Q: The target is a DUF5655 domain-containing protein from Eubacteriales.

Target sequence: MSIEELMFFQGMPQMLPIYTTLLEQLTRRHPDITVKVSKTQISLRNRYVFAAVSLPWRKVKGWPTEYLLLTFGLSHHREHPRIVQAVEPYPNRWTHHVLLTHPNQVDQTILDWVEEAYQFALVK

Starting binder sequence: NKVREIFERFTDEDLRELARARGSPDEFRAAIRRRARRKAGGRLSDRELDELLEDVIALISEAIFWLDD

Predicted starting complex, target first:
Amino acid sequence: MSIEELMFFQGMPQMLPIYTTLLEQLTRRHPDITVKVSKTQISLRNRYVFAAVSLPWRKVKGWPTEYLLLTFGLSHHREHPRIVQAVEPYPNRWTHHVLLTHPNQVDQTILDWVEEAYQFALVK
Amino acid sequence: NKVREIFERFTDEDLRELARARGSPDEFRAAIRRRARRKAGGRLSDRELDELLEDVIALISEAIFWLDD
Repeated sequence: MSIEELMFFQGMPQMLPIYTTLLEQLTRRHPDITVKVSKTQISLRNRYVFAAVSLPWRKVKGWPTEYLLLTFGLSHHREHPRIVQAVEPYPNRWTHHVLLTHPNQVDQTILDWVEEAYQFALVK
Repeated sequence: NKVREIFERFTDEDLRELARARGSPDEFRAAIRRRARRKAGGRLSDRELDELLEDVIALISEAIFWLDD
């Protein structure tokens, strides 16, 4: 884990265990995953960005005050109760957002969606 | 939809420049507002632009996810 990754969580350190759980599961399956830390997100990539995590930066009605926001990209719109928002900025390019508040929410459902995003990023 | 119309005036070059220079949330917001102000010209007042700006920022942030680095 890089210093940049640790510093990203300075404002909300209780979200770090969620990120480390997610990253450990993903890198176990795909050691080629690289990480890019910006001020607003940590991006996960193979050939391209397939997922990212971010911390709250504004209030959203109905969302908790503390969470790690998982974003993943697919070519289609996936609907599911855990996907709190999905946006298509370009045709057939859908970002999907999931709120994570505990490491145990990094379950097979999440890992399957991120796996789909990983595979899409390899072939797009 | 006025948000989408503003967003569509941003070129891929605009988005790459915003992504590369992505600073604090306030800096990012200000950079987007400056570009949106120029692109809108006289079509929108400052008040109208500011009412739409959060949605424009959100859409730009989603679009940046898909850019090549």

All structures and changes in binding here are predicted, not measured.

Does F7Y in the binder improve predicted binding, or is it a liability?

A: It's a severe liability. F7, in the first helix, rests against the target's Y90. Tyrosine shifts to the target's P89 and hydrogen-bonds to its backbone, while the binder's R4 loses its own bond there. The added hydroxyl may disturb a fit that suits a plain aromatic ring, and new contacts with the target's W57 and R58 don't compensate.

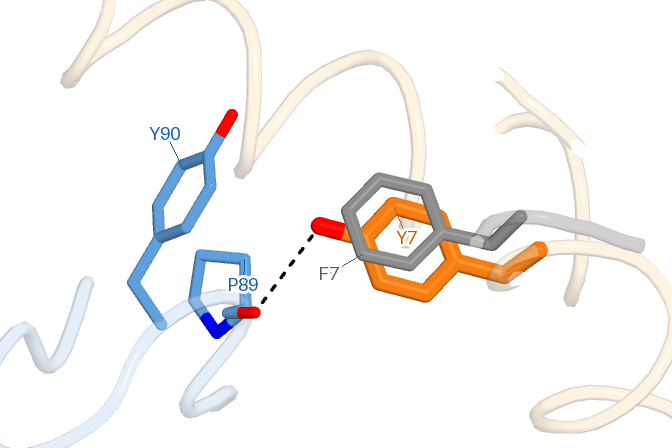
F7Y beside the target's P89 and Y90, with the old side chain gray, the new one orange and target residues blue. Dashes in these pictures mark polar contacts in a single prediction; the text counts only contacts that most of the models share.

Q: If you tried A63W, what outcome would you anticipate?

A: A steep decline in predicted binding. A63, in the binder's fourth helix, lies against the target's Y90. Tryptophan touches P89 as well, but its double ring is probably too bulky for a spot where the helix comes this close to the target.

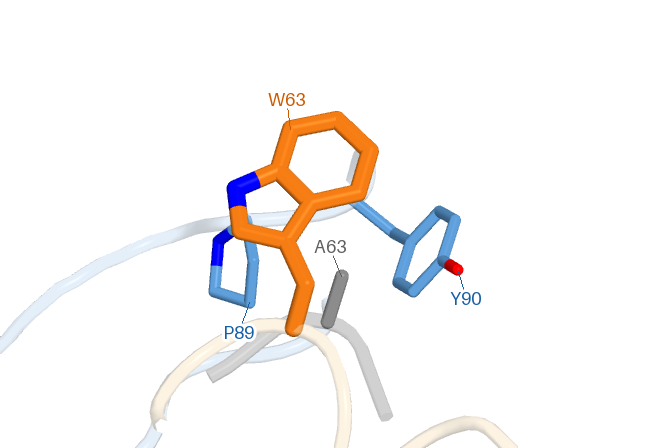
A63W with the target's P89 and Y90.

Q: Does E54M make this a better or a worse binder?

A: Neither; it's predicted to stay comparable. E54, in the fourth helix, only grazes the target's W57. Methionine settles against that ring, as a flexible nonpolar chain can, and the binder's L67 meets the target's Y90. Neither contact brings a clear benefit, so the starting design remains the baseline.

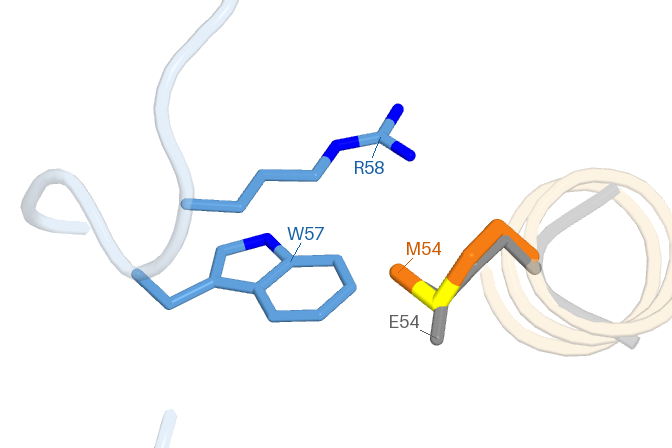
E54M near the target's W57 and R58.

Q: How would you categorise E27Q/E62A: affinity-enhancing, affinity-reducing or neutral?

A: Affinity-enhancing in the prediction, and this variant becomes the baseline. Position 27, in the third helix, has no lasting target contact before or after. E62, in the fourth, lies against the target's V87 and P89 and hydrogen-bonds to T95 and H97. Alanine gives up H97 but keeps V87 and P89, and bonds to T95 through its backbone.

The binder's L59 and A63 gain contacts with the target's V87 and P89 respectively, and its E54 forms a salt bridge with the target's R58. Removing a charge from partly nonpolar surroundings may let the helix seat better, though neither mutation is tested alone.

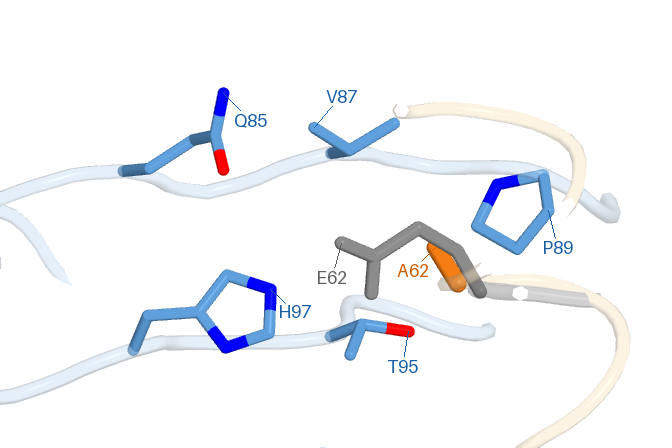
E62A among the target's Q85, V87, P89, T95 and H97.

Q: Is L67S an upgrade over the baseline?

A: No, it's a sideways move for predicted binding. L67, late in the fourth helix, just brushes the target's Y90, and serine makes no consistent contact. Other contacts reshuffle, but the leucine seems to contribute little. The baseline stands.

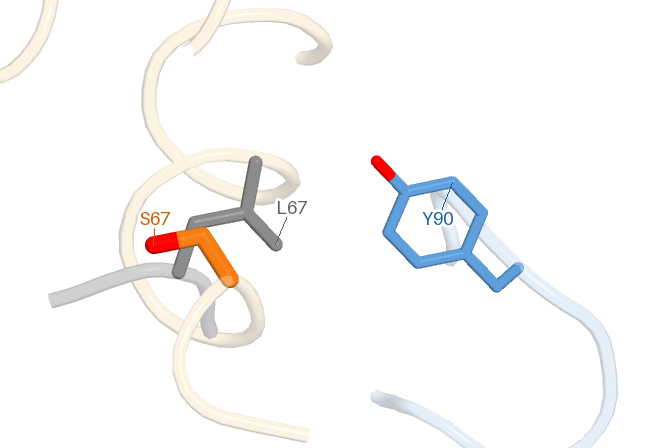
L67S near the target's Y90.

Q: In what direction, if any, would S61I move predicted binding?

A: Upward, and it's carried forward. In the fourth helix, serine skims the target's W57, whereas isoleucine skims R58. The firmer gains lie in a binder loop, where R22 now leans on the target's W57 and G23 hydrogen-bonds to it through the backbone. Isoleucine may help organise this edge of the interface, but its own contact is too slight to explain the gain.

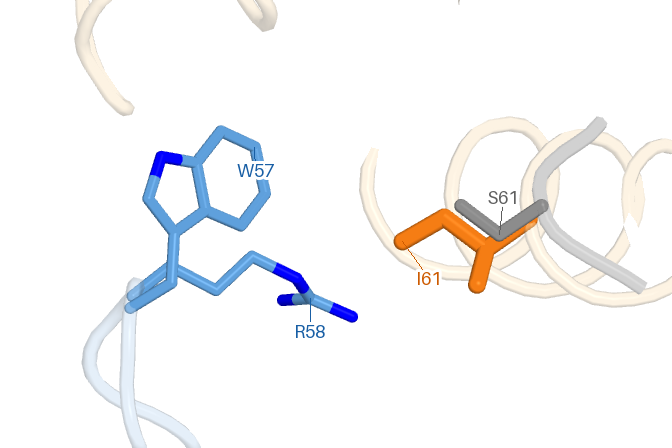
S61I beside the target's W57 and R58.

Q: Would F65L help or hurt?

A: Neither; it's predicted to be neutral, and it isn't kept. F65, in the fourth helix, spreads over the target's V49 to A52, T71 to G73 and T95. Leucine retains only A51, T71 and F72, while the binder's D69 gains a salt bridge with the target's R93. A smaller hydrophobic side chain apparently covers enough of this patch.

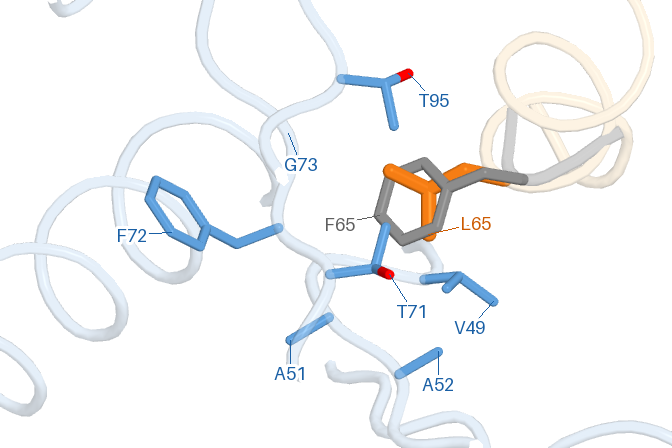
F65L against the target's V49, A51, A52, T71, F72, G73 and T95.

Q: What would you anticipate from F65L/W66F?

A: A sharp fall in predicted binding. L65 again covers less than phenylalanine. The binder's W66 nestles among the target's G73, Y90, R93, W94 and F120 and hydrogen-bonds to T95. Phenylalanine keeps much of that and adds P89, but loses F120 and the hydrogen bond. Since F65L alone is tolerated, W66F is the likely cause, alone or in combination: its ring is smaller and has no NH to donate.

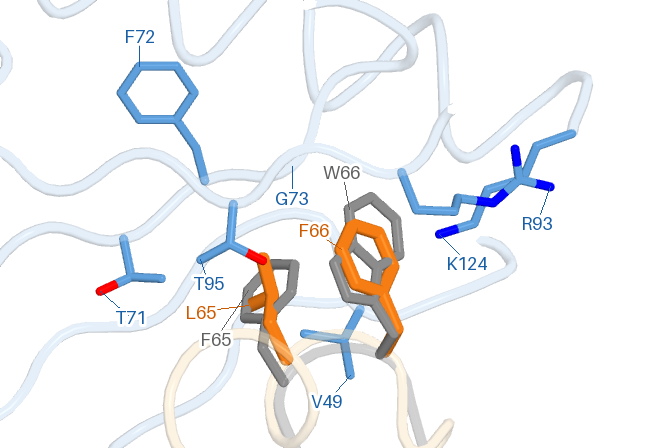
F65L/W66F with the target's V49, T71, F72, G73, R93, T95 and K124.

Q: Does A63I give a better binder or a worse one?

A: A much worse one, as modelled. Isoleucine touches the target's P89 and Y90 just as alanine does, but the binder's F7 loses the target's P89, and its W66 loses the target's W94. With tryptophan also faring badly here, the likely explanation is that extra bulk pushes neighbouring contacts apart.

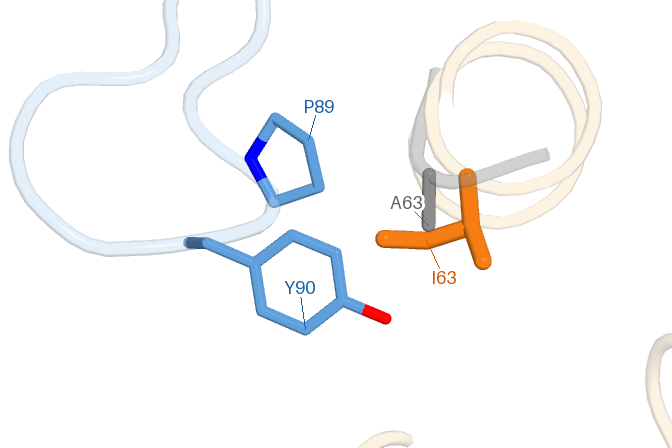
A63I against the target's P89 and Y90.

Q: Where does D12K fall: enhancing, reducing or neutral?

A: It's predicted to enhance affinity, and it joins the baseline. D12, in the second helix, is only fleetingly near the target's Y90, and lysine has no stable partner on the target. Elsewhere, the binder's E54 backbone and I57 engage the target's R58, and I61 takes up the target's W57 as binder residues R22 and G23 let go. The charge reversal may act indirectly; the lysine's own contacts don't explain the gain.

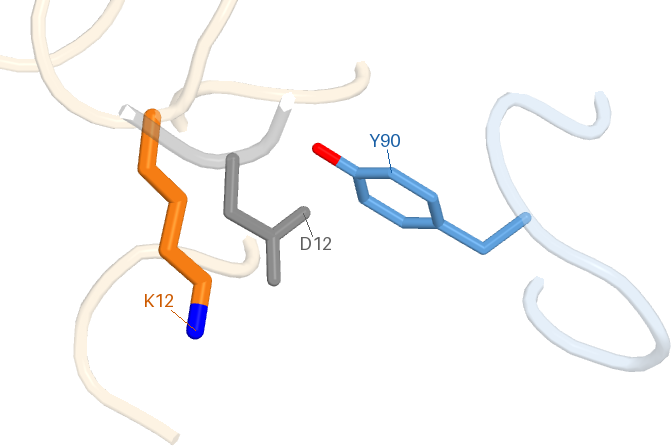
D12K with the target's Y90.

Q: Would L59I count as an upgrade?

A: No, predicted binding is about level, so L59 stays. Both isomers sit against the target's V87 and P89 from the fourth helix. This nonpolar surface seems indifferent to where the side chain branches.

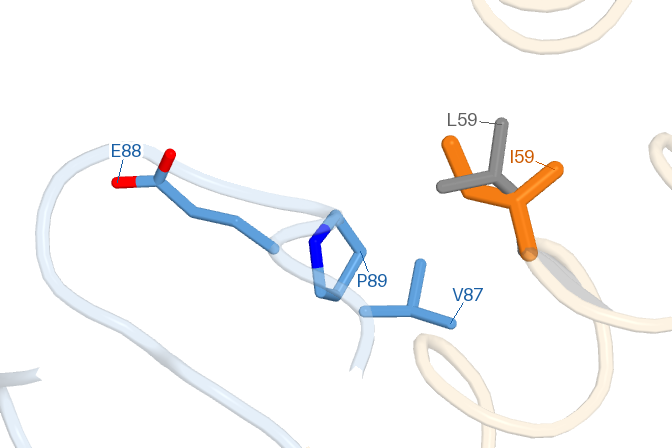
L59I beside the target's V87, E88 and P89.

Q: Which way, if at all, would L15H/R20L move binding?

A: Far downward, in the prediction. Both positions are in the second helix. Residue 15 hardly reaches the target's Y90 in either form, and R20's faint contact with the target's K39 disappears. The binder's R4 loses its bond to the target's P89, and its P25 and E54 lose contacts with the target's R58. A polar histidine replacing leucine might unsettle the binder's own fold, but the two mutations can't be separated.

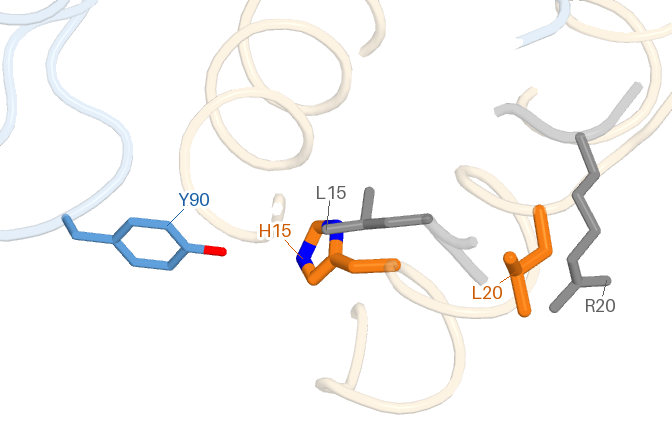
L15H/R20L with the target's Y90.

Q: Is P25V/F65Y a help or a liability?

A: Neither; the computed outcome is neutral, and the baseline holds. At the start of the third helix, valine keeps proline's contacts with the target's W57 and R58. Y65 covers nearly the same patch as phenylalanine and adds hydrogen bonds to the backbone of the target's F50, A51 and G73. Those bonds may only repay the cost of taking a hydroxyl out of water, or the two mutations may offset each other.

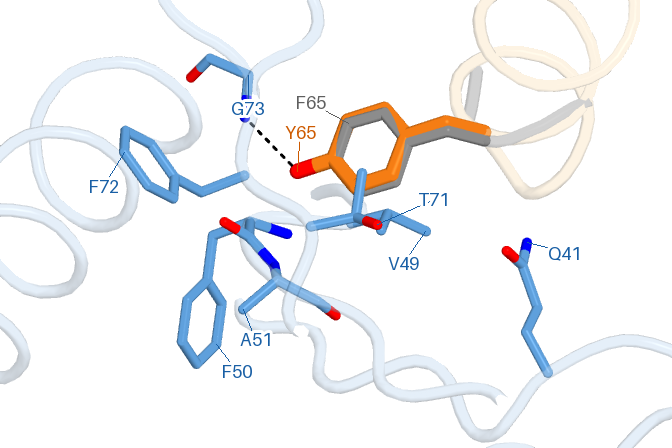
F65Y among the target's Q41, V49, F50, A51, T71, F72 and G73.

Q: If you tried F28V, what would you expect?

A: A decline in predicted binding. F28, in the third helix, presses against the target's W57, and valine no longer reaches it. The binder's I64 loses that tryptophan too, suggesting that the phenyl ring supports a hydrophobic cluster around it.

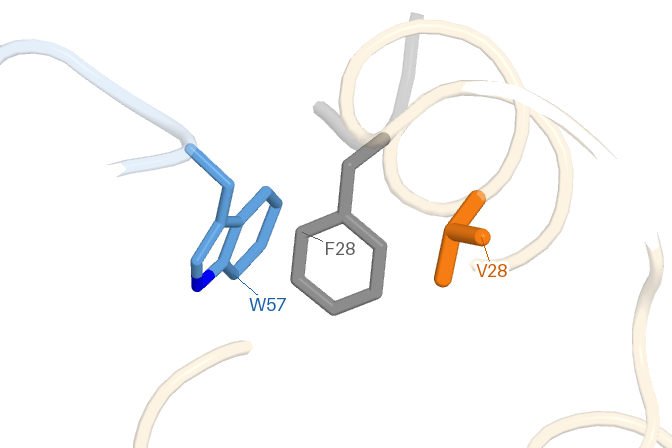
F28V beside the target's W57.

Q: Would F7L/L18V leave the binder better or worse?

A: Worse, by prediction. F7 spans the target's P89 and Y90, while leucine holds only P89. Position 18, in the second helix, stays clear of the target either way. The binder's I57 and I61 also lose contacts at the target's R58 and W57. Losing the aromatic partner for Y90 is a plausible cause, but L18V could contribute from within the binder.

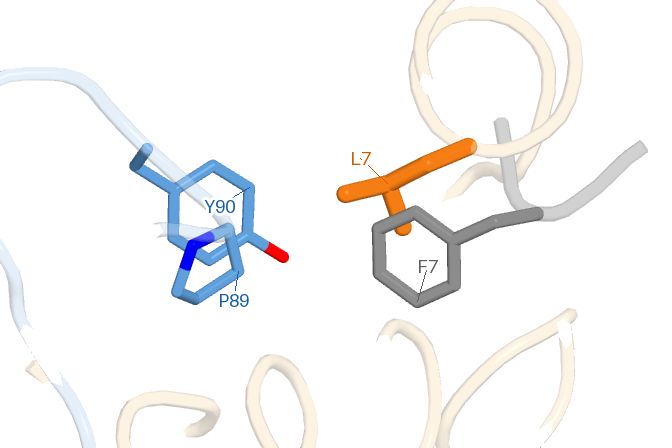
F7L with the target's P89 and Y90.

Q: How would you classify R4S/R20V?

A: As affinity-neutral in the model, and it isn't adopted. R4, in the first helix, hydrogen-bonds to the backbone of the target's E88 and P89, and serine loses those bonds. Valine at 20 remains marginally near the target's K39. Both arginines appear dispensable, perhaps because water readily replaces bonds at the interface's edge.

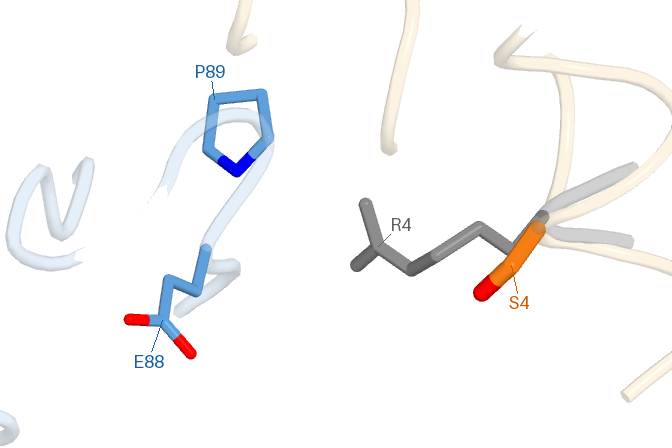
R4S near the target's E88 and P89.

Q: Is W66T an upgrade on the baseline?

A: No, it's a major predicted downgrade. Tryptophan touches the target's G73, Y90, R93 and F120 and bonds to T95, whereas threonine keeps only Y90. New backbone hydrogen bonds to the target's K36 and K39 don't make up for it. As with phenylalanine, a smaller side chain seems unable to fill this site.

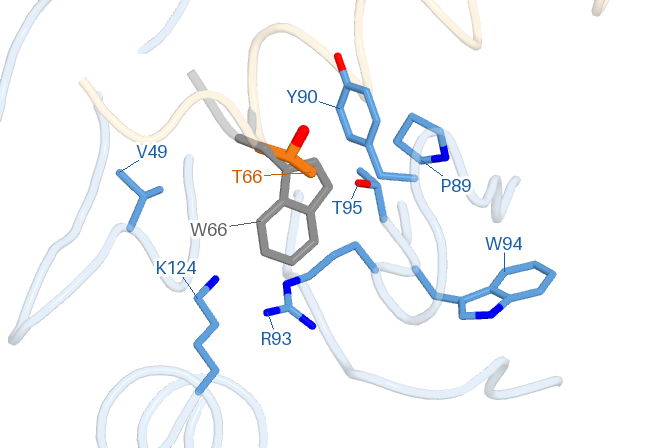
W66T amid the target's V49, P89, Y90, R93, W94, T95 and K124.

Q: In which direction, if any, does I61Y take predicted binding?

A: Downward. Isoleucine now lies against the target's W57 and R58. Tyrosine keeps W57, extends to L69 and H97 and hydrogen-bonds to S54, but leaves R58. The binder's E54 and I57 also lose contacts with that arginine, and its I64 loses the target's W57. The long ring probably disrupts a cluster that isoleucine fits and serine underfills.

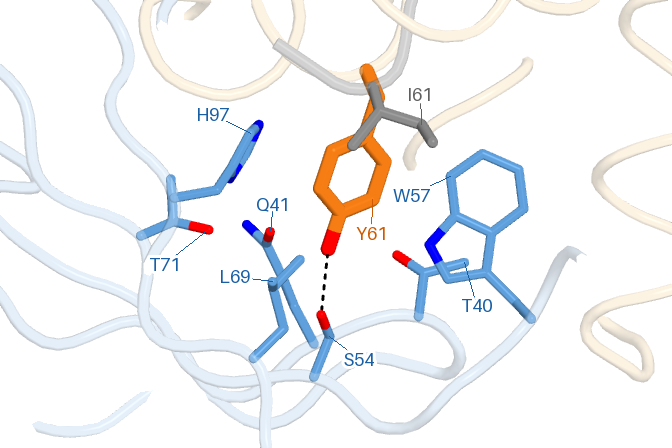
I61Y among the target's T40, Q41, S54, W57, L69, T71 and H97.

Q: Which design comes out best overall?

A: The one carrying D12K/E27Q/S61I/E62A. It's predicted to bind far better than the starting design, and its interface is modelled with confidence.

Final binder sequence: NKVREIFERFTKEDLRELARARGSPDQFRAAIRRRARRKAGGRLSDRELDELLEDVIALIIAAIFWLDD

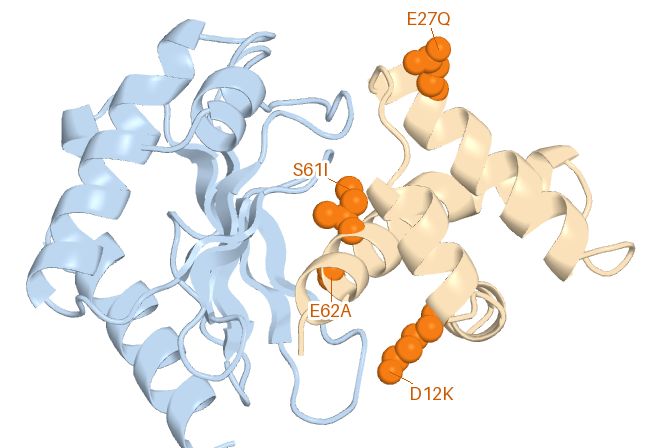
The final complex, with the target pale blue, the binder pale orange and the side chains that differ from the start as orange spheres.

Q: What does this target want from a binder?

A: The predictions favor a closely seated, largely hydrophobic fourth helix. Binder position 66 wants tryptophan, for its broad ring and its hydrogen bond to the target's T95. Position 65 covers the target's strands around A51 and F72, accepting phenylalanine, leucine or, alongside P25V, tyrosine. Against the target's V87, P89 and Y90, the favored binder residues are leucine or isoleucine at 59, alanine at 63 and phenylalanine at 7. Alanine at 62 is favored together with glutamine at 27.

The target's W57 and R58 suit a nonpolar cluster, including the binder's F28 and a medium-sized I61. Lysine is preferred to aspartate at binder position 12 for unclear reasons, while positions 4, 54 and 67 look more forgiving.

The predictions argue against bulk at 63, tyrosine at 7 or 61, smaller side chains at 28 or 66, and the pairs L15H/R20L and F7L/L18V. They give little reward for an extra hydrogen bond, especially when it comes at the expense of the surrounding fit.